# A nanobody on the helices and strands of a YybH family protein

The surface this nanobody covers, on a YybH family protein from Nocardia fluminea, is built from helices, strands and connecting loops. It mixes aromatic side chains, including tryptophans, with aspartates, arginines and small polar residues.

Target sequence: MLAAITGVFGRLEAALTAKDAAAFDSVFTDDVVFVNPAGSVFLSWDELHAYHLAAMGKMPDAEAHFEILAMRCLAGGHAIVTVEQTLRTPDFSVTNRGTWVFTERDGTWWVCSVHNMNLAGSADGNAA

Starting nanobody: QVQLVESGGGLVRTGGSLRLSCAASGSKFGILLTKWYRQAPGLQREWIATIYRSGSAKYASSVEGRFTGSRENEETVYLYLNNLEPEDTAVYYCEVVLPQSPDRYWGQGTQVTVSS

Predicted structure:
Amino acid sequence: MLAAITGVFGRLEAALTAKDAAAFDSVFTDDVVFVNPAGSVFLSWDELHAYHLAAMGKMPDAEAHFEILAMRCLAGGHAIVTVEQTLRTPDFSVTNRGTWVFTERDGTWWVCSVHNMNLAGSADGNAA
Amino acid sequence: QVQLVESGGGLVRTGGSLRLSCAASGSKFGILLTKWYRQAPGLQREWIATIYRSGSAKYASSVEGRFTGSRENEETVYLYLNNLEPEDTAVYYCEVVLPQSPDRYWGQGTQVTVSS
Repeated sequence: MLAAITGVFGRLEAALTAKDAAAFDSVFTDDVVFVNPAGSVFLSWDELHAYHLAAMGKMPDAEAHFEILAMRCLAGGHAIVTVEQTLRTPDFSVTNRGTWVFTERDGTWWVCSVHNMNLAGSADGNAA
Repeated sequence: QVQLVESGGGLVRTGGSLRLSCAASGSKFGILLTKWYRQAPGLQREWIATIYRSGSAKYASSVEGRFTGSRENEETVYLYLNNLEPEDTAVYYCEVVLPQSPDRYWGQGTQVTVSS
């Protein structure tokens, strides 16, 4: 579980750094519920993907990092993960925190719910 | 190993119809999304359609209303080409994205030729 979920965040880092919305969104379920750092709500994969295409198209070149702050394993193949996401450019960095809910399907871990939040004093600009 | 095959091209007269197929074999979770492109000789490749996981689709203005994408199943997507015109003559390609993967998969292309 931990290694698989860590692997998912590694792929998310690479995809966000590359501004590859399709690769980034490849880990979400069809019925994902996603709340972005500004509080906007996306209720399907299609809505989330349209949002990520637009947001990553406006994003400056940056390196993305996800740090797992905590993980709670639940019965029935679920995990609640507290994560810190940092996007760093040569000129600045922005950070948000979020709760990411994972579900296991056929030995593979998927993200089915995300609630991200900007930190106090952070710039509004993190796409994920 | 994932392999991607386009098929369904051919020679048709103006006003004719074809059904293109994009099929991925070896994928554990099927297709996440499919993009269709075409390339006429001497021109740049042009995006023409995206068929999403849900089966919904978006189209380039040049083909909207004439082309329709649909998802047959987890592994196969169709693009229906209707009211074809000589300007639609091109090699048609599909690009697929698979779940849980950053990789892109392209087929070999299928030729569509529209005669007057």

All structures and binding outcomes here are computational estimates, and none has been measured. Residues are numbered sequentially along each chain, without an antibody numbering scheme. Each round edits one of the nanobody's binding loops (CDR1, CDR2 or CDR3) in the running best, the top design so far.

## CDR3 beside a target helix

Round 1 makes P102G in CDR3. Against the starting design, the variant is predicted to bind tighter, and it becomes the running best. Proline only grazes target D20 and A23, whereas glycine's backbone hydrogen-bonds to target S26. Binder S101 loses its own backbone bond to that serine, while binder Q100 gains one to target R11. Glycine's flexibility and free backbone NH probably let the loop settle more favorably.

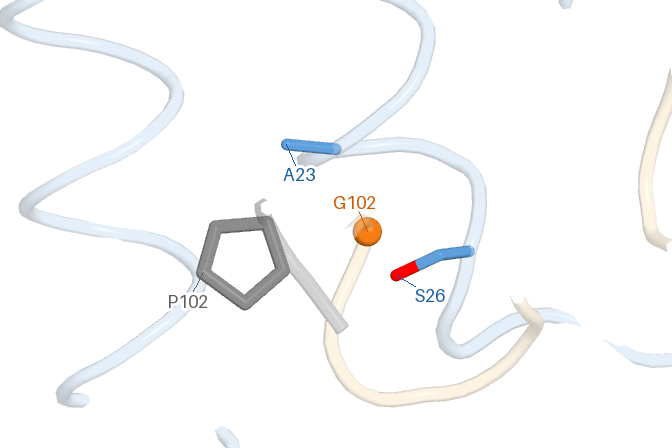
P102G near target A23 and S26, with the old side chain in gray, the new residue in orange and target residues in blue. Here and below, any dashes link polar atoms that lie close in one sampled model; some don't hold up in repeat predictions, and the text doesn't count them.

## The strand patch and nearby aspartates

Round 2 tries F29I in CDR1. Taken alone, this edit is expected to loosen binding. Phenylalanine rests against target strand residues T108 and W110, while isoleucine finds no lasting contact, perhaps because its shorter, branched side chain cannot reach them.

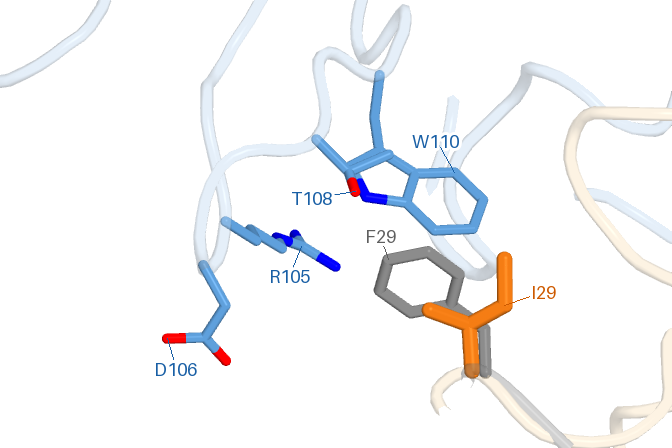
F29I beside target T108 and W110.

With R104D in CDR3, in round 3, predicted affinity falls relative to the running best. The salt bridge to target D20 disappears, and aspartate makes no steady contact in its place. New packing between binder R53 and target W45 apparently does not make up for it.

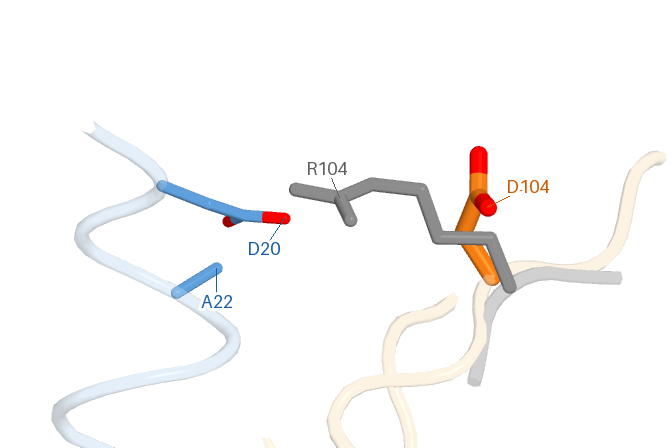
R104D with target D20 and A22.

Round 4 brings R53W to CDR2, and modelled recognition of the target is far poorer. Arginine lies against target loop residue D30 and forms a salt bridge with it. Tryptophan touches more target residues, T29, D30 and W45, but cannot pair with the charge. Broader contact need not mean a better interface.

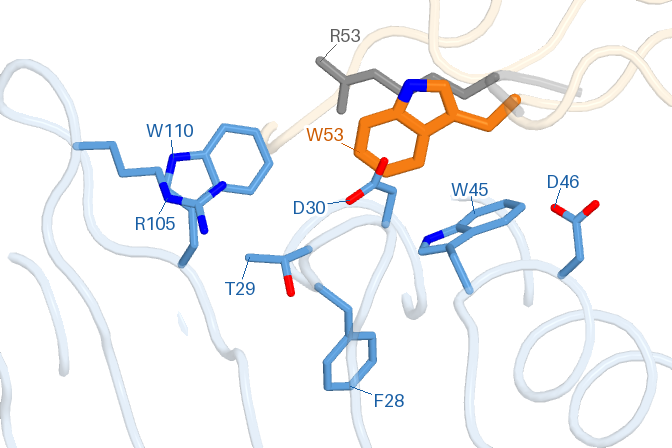
R53W among target T29, D30 and W45.

In round 5, F29Y leaves predicted binding about as it is, so phenylalanine stays. Tyrosine keeps the ring against target T108 and W110 and adds a hydrogen bond to that threonine. The new bond may only repay the cost of taking the hydroxyl out of water.

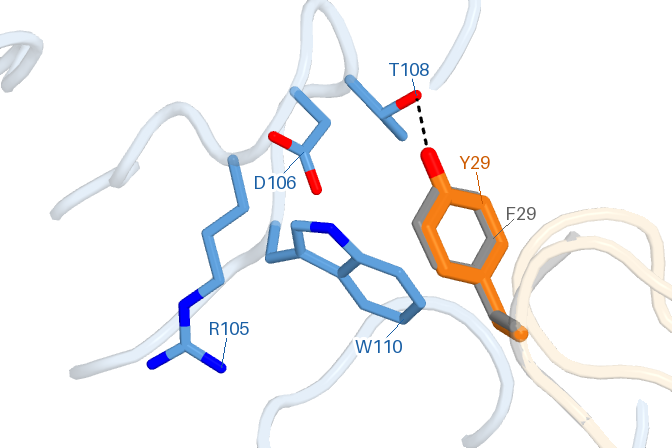
F29Y beside target T108 and W110.

## Around target S26, D30 and W110

Round 6 tests G102D, which behaves in the prediction as a severely compromised binder. Aspartate only brushes target A23. The backbone bond to target S26 shifts back to binder S101, and binder Q100 loses its backbone bond to target R11, although binder K28 gains a hydrogen bond to target T108. Aspartate has a backbone NH too, so glycine's advantage probably lies in its size or flexibility.

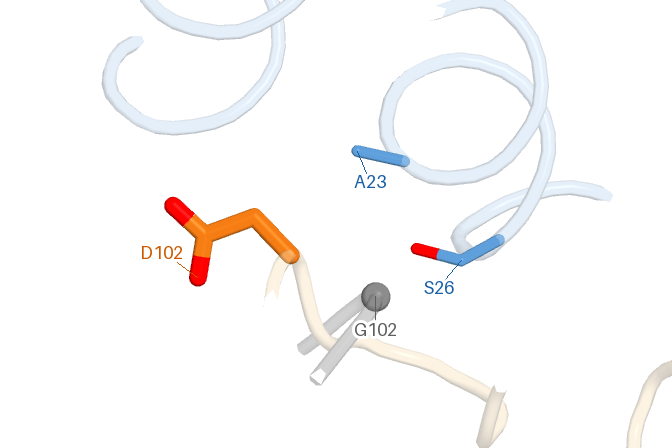
G102D near target A23 and S26.

Round 7 makes F29M. The variant and the running best are predicted to bind about the same, and the edit is not kept. Methionine loses the packing with target T108 but still reaches target W110. Alongside the isoleucine and tyrosine results, this suggests that reaching the tryptophan matters more than having a ring.

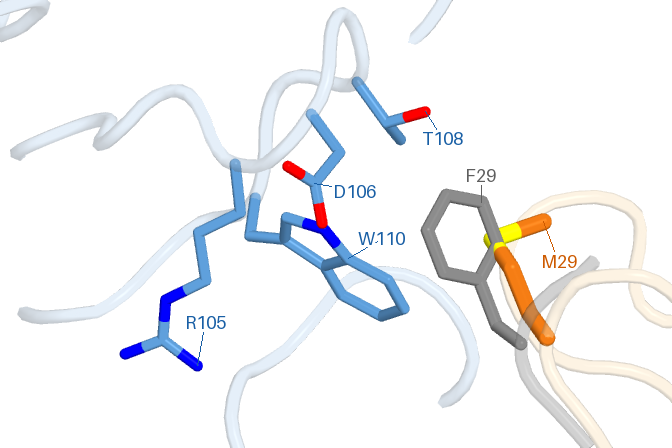
F29M beside target T108 and W110.

Round 8 tries L32F in CDR1. On its own, it is expected to make binding much weaker. Leucine nestles against target S26 and W45. Phenylalanine keeps both and adds target D25, while binder K28 gains a hydrogen bond to target T108. These contacts do not explain the drop, though the ring may be too bulky.

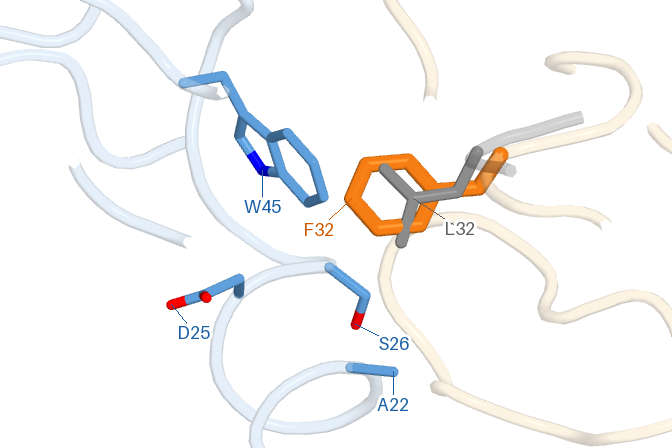
L32F among target D25, S26 and W45.

For R53L, in round 9, computed affinity falls sharply. Leucine cannot form arginine's salt bridge to target D30, but the variant cannot be placed reliably on the target, so its contacts are unknown.

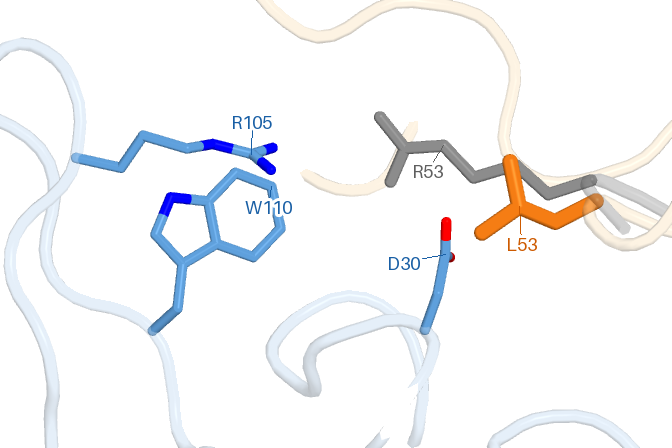
R53L laid onto the earlier design's pose, near target D30, R105 and W110.

## Where the helices meet the strands

Round 10 introduces Q100H in CDR3. Predicted recognition improves, and the variant becomes the running best, carrying P102G with it. Like glutamine, histidine bonds through its backbone to target R11 and S26, hydrogen-bonds through its side chain to target R11 and the backbone of target W109, and sits against target T108 and W110. Packing with target V27 is lost. No new contact explains the gain, but a stiffer side chain may hold the same network at a lower cost.

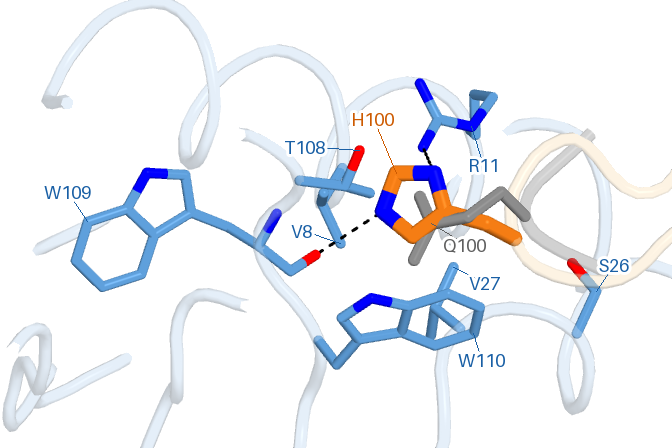
Q100H among target R11, S26, V27, T108, W109 and W110.

In round 11, K28R in CDR1 does essentially nothing to predicted binding, and lysine stays. Both residues hydrogen-bond to the backbone of target D106, and arginine adds a bond to target T108. As with F29Y, an extra bond to this threonine brings no clear benefit.

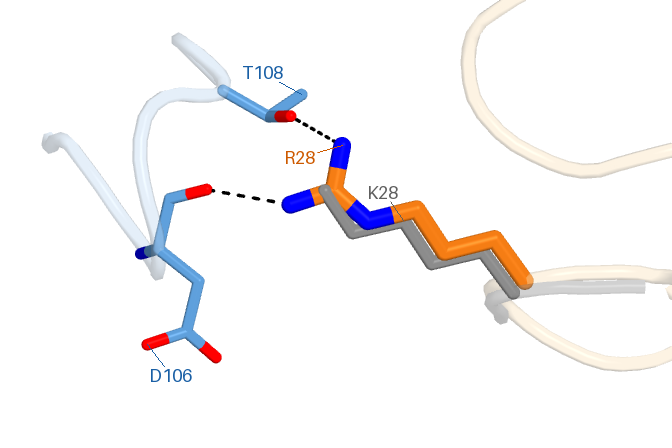
K28R with target D106 and T108.

## Near target D20 and D46

Round 12 tests V97Y in CDR3, which is modelled as a poorer binder than the running best. Either side chain leans on target A22, but with tyrosine present, binder R104 loses its salt bridge to target D20. The larger ring may disturb that neighboring pair.

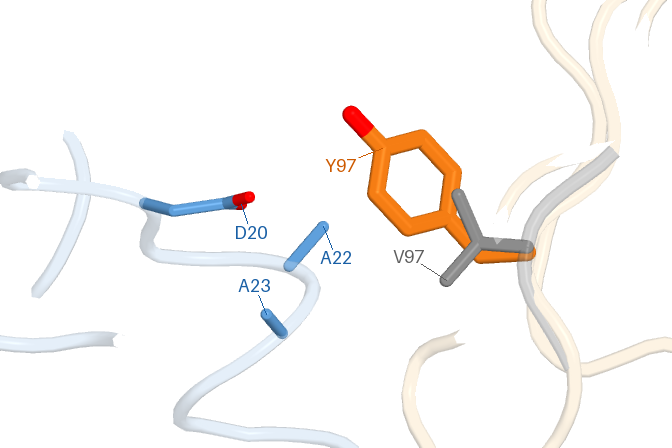
V97Y near target D20, A22 and A23.

Round 13 puts S54P in CDR2. Against the running best, the variant is predicted to bind more weakly. Serine hydrogen-bonds to target helix residue D46, while proline has no hydroxyl and holds no steady contact. It may also constrain the loop.

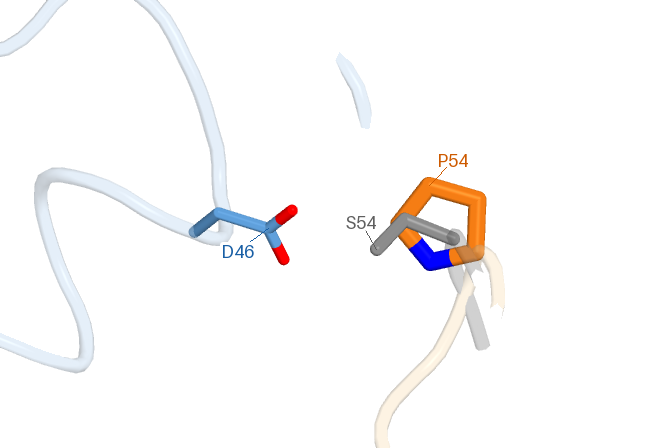
S54P beside target D46.

Round 14 makes R104L, which by itself is expected to bind less tightly. Leucine keeps no regular contact, the bridge to target D20 goes, and binder H100 loses its backbone bond to target R11. With acidic and hydrophobic replacements both falling short, the positive charge seems to matter.

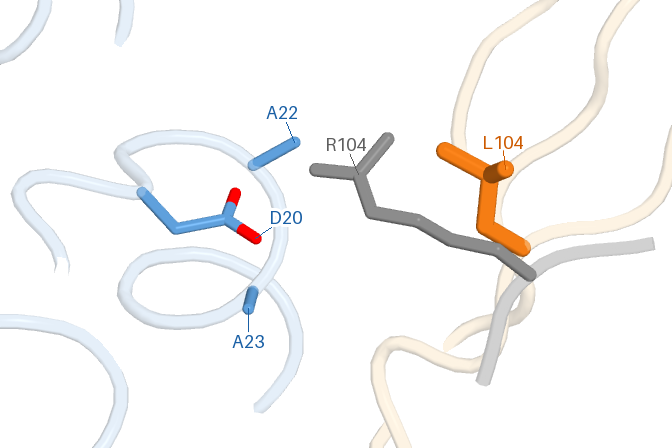
R104L near target D20, A22 and A23.

## From target R11 across to W45

With H100M, in round 15, predicted affinity falls. Methionine keeps the bonds made by this position's backbone and packs against target R11, V27, T108 and W110, while binder L33 gains contact with target H49. However, the side-chain hydrogen bonds to target R11 and W109 vanish, suggesting that packing cannot replace them.

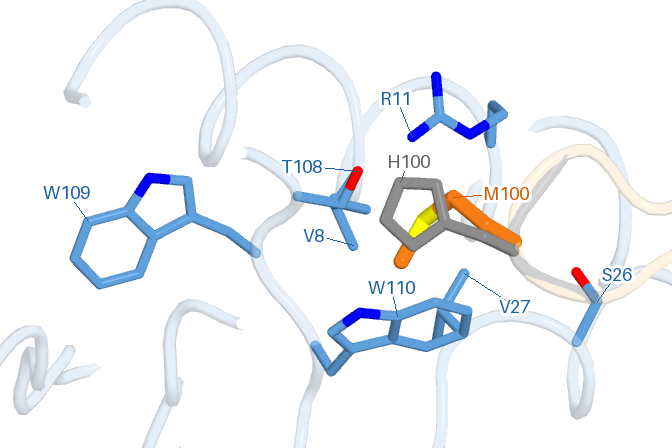
H100M among target R11, V27, T108, W109 and W110.

Round 16 tries R53A, and computed recognition is far poorer. The nanobody adopts a different pose, with alanine just skimming target L2 and T6. Arginine itself only lightly touches target D30 in the current running best, so a lost salt bridge is an incomplete explanation. All three replacements remove a positive charge that may help orient the binder.

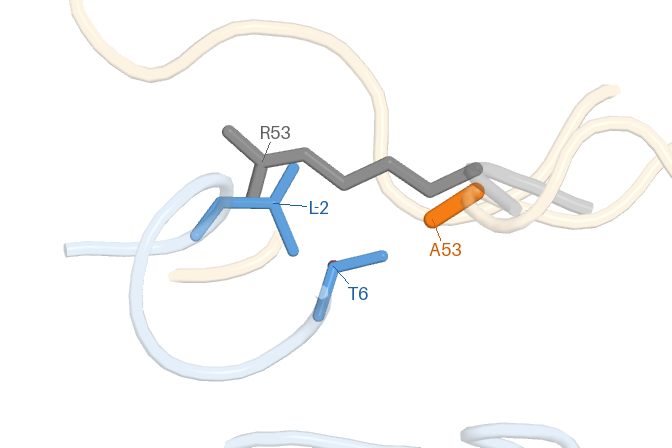
R53A near target L2 and T6, with the old binder laid onto the new pose.

In round 17, L32A greatly weakens predicted binding. Leucine's packing with target S26 and W45 dwindles to a faint touch on the tryptophan. Binder L33 gains contact with target W45, and binder Y52 with target D46, apparently without compensating. Together with L32F, this suggests a site suited to leucine's size and shape.

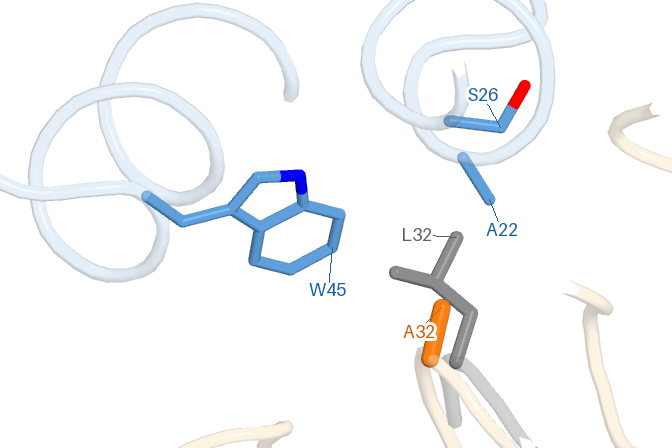
L32A near target A22, S26 and W45.

## The whole interface

The best design overall carries P102G and Q100H. It is predicted to bind far better than the starting nanobody, and its interface is modelled with confidence.

Final nanobody: QVQLVESGGGLVRTGGSLRLSCAASGSKFGILLTKWYRQAPGLQREWIATIYRSGSAKYASSVEGRFTGSRENEETVYLYLNNLEPEDTAVYYCEVVLPHSGDRYWGQGTQVTVSS

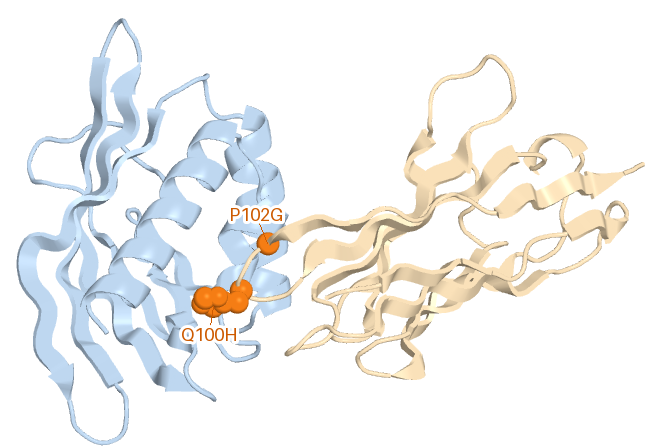
The final complex, with the target in pale blue, the binder in pale orange and the changes at P102G and Q100H as orange spheres.

The predictions favor a CDR3 that hydrogen-bonds to target R11, S26 and the backbone of W109. Of the residues tried, histidine at binder position 100 and glycine at 102 serve this best. In CDR1, they favor a medium-sized leucine at 32 against target W45, and a side chain at 29 that reaches target W110, whether phenylalanine, tyrosine or methionine.

Around these contacts, the favored partners for the target's aspartates are binder R53 near target D30, binder R104 at target D20 and binder S54 at target D46. The predictions argue against removing either arginine, putting a bulky ring at binder position 32 or 97, shrinking position 32 to alanine, or trading the polar bonds at 100 for hydrophobic packing.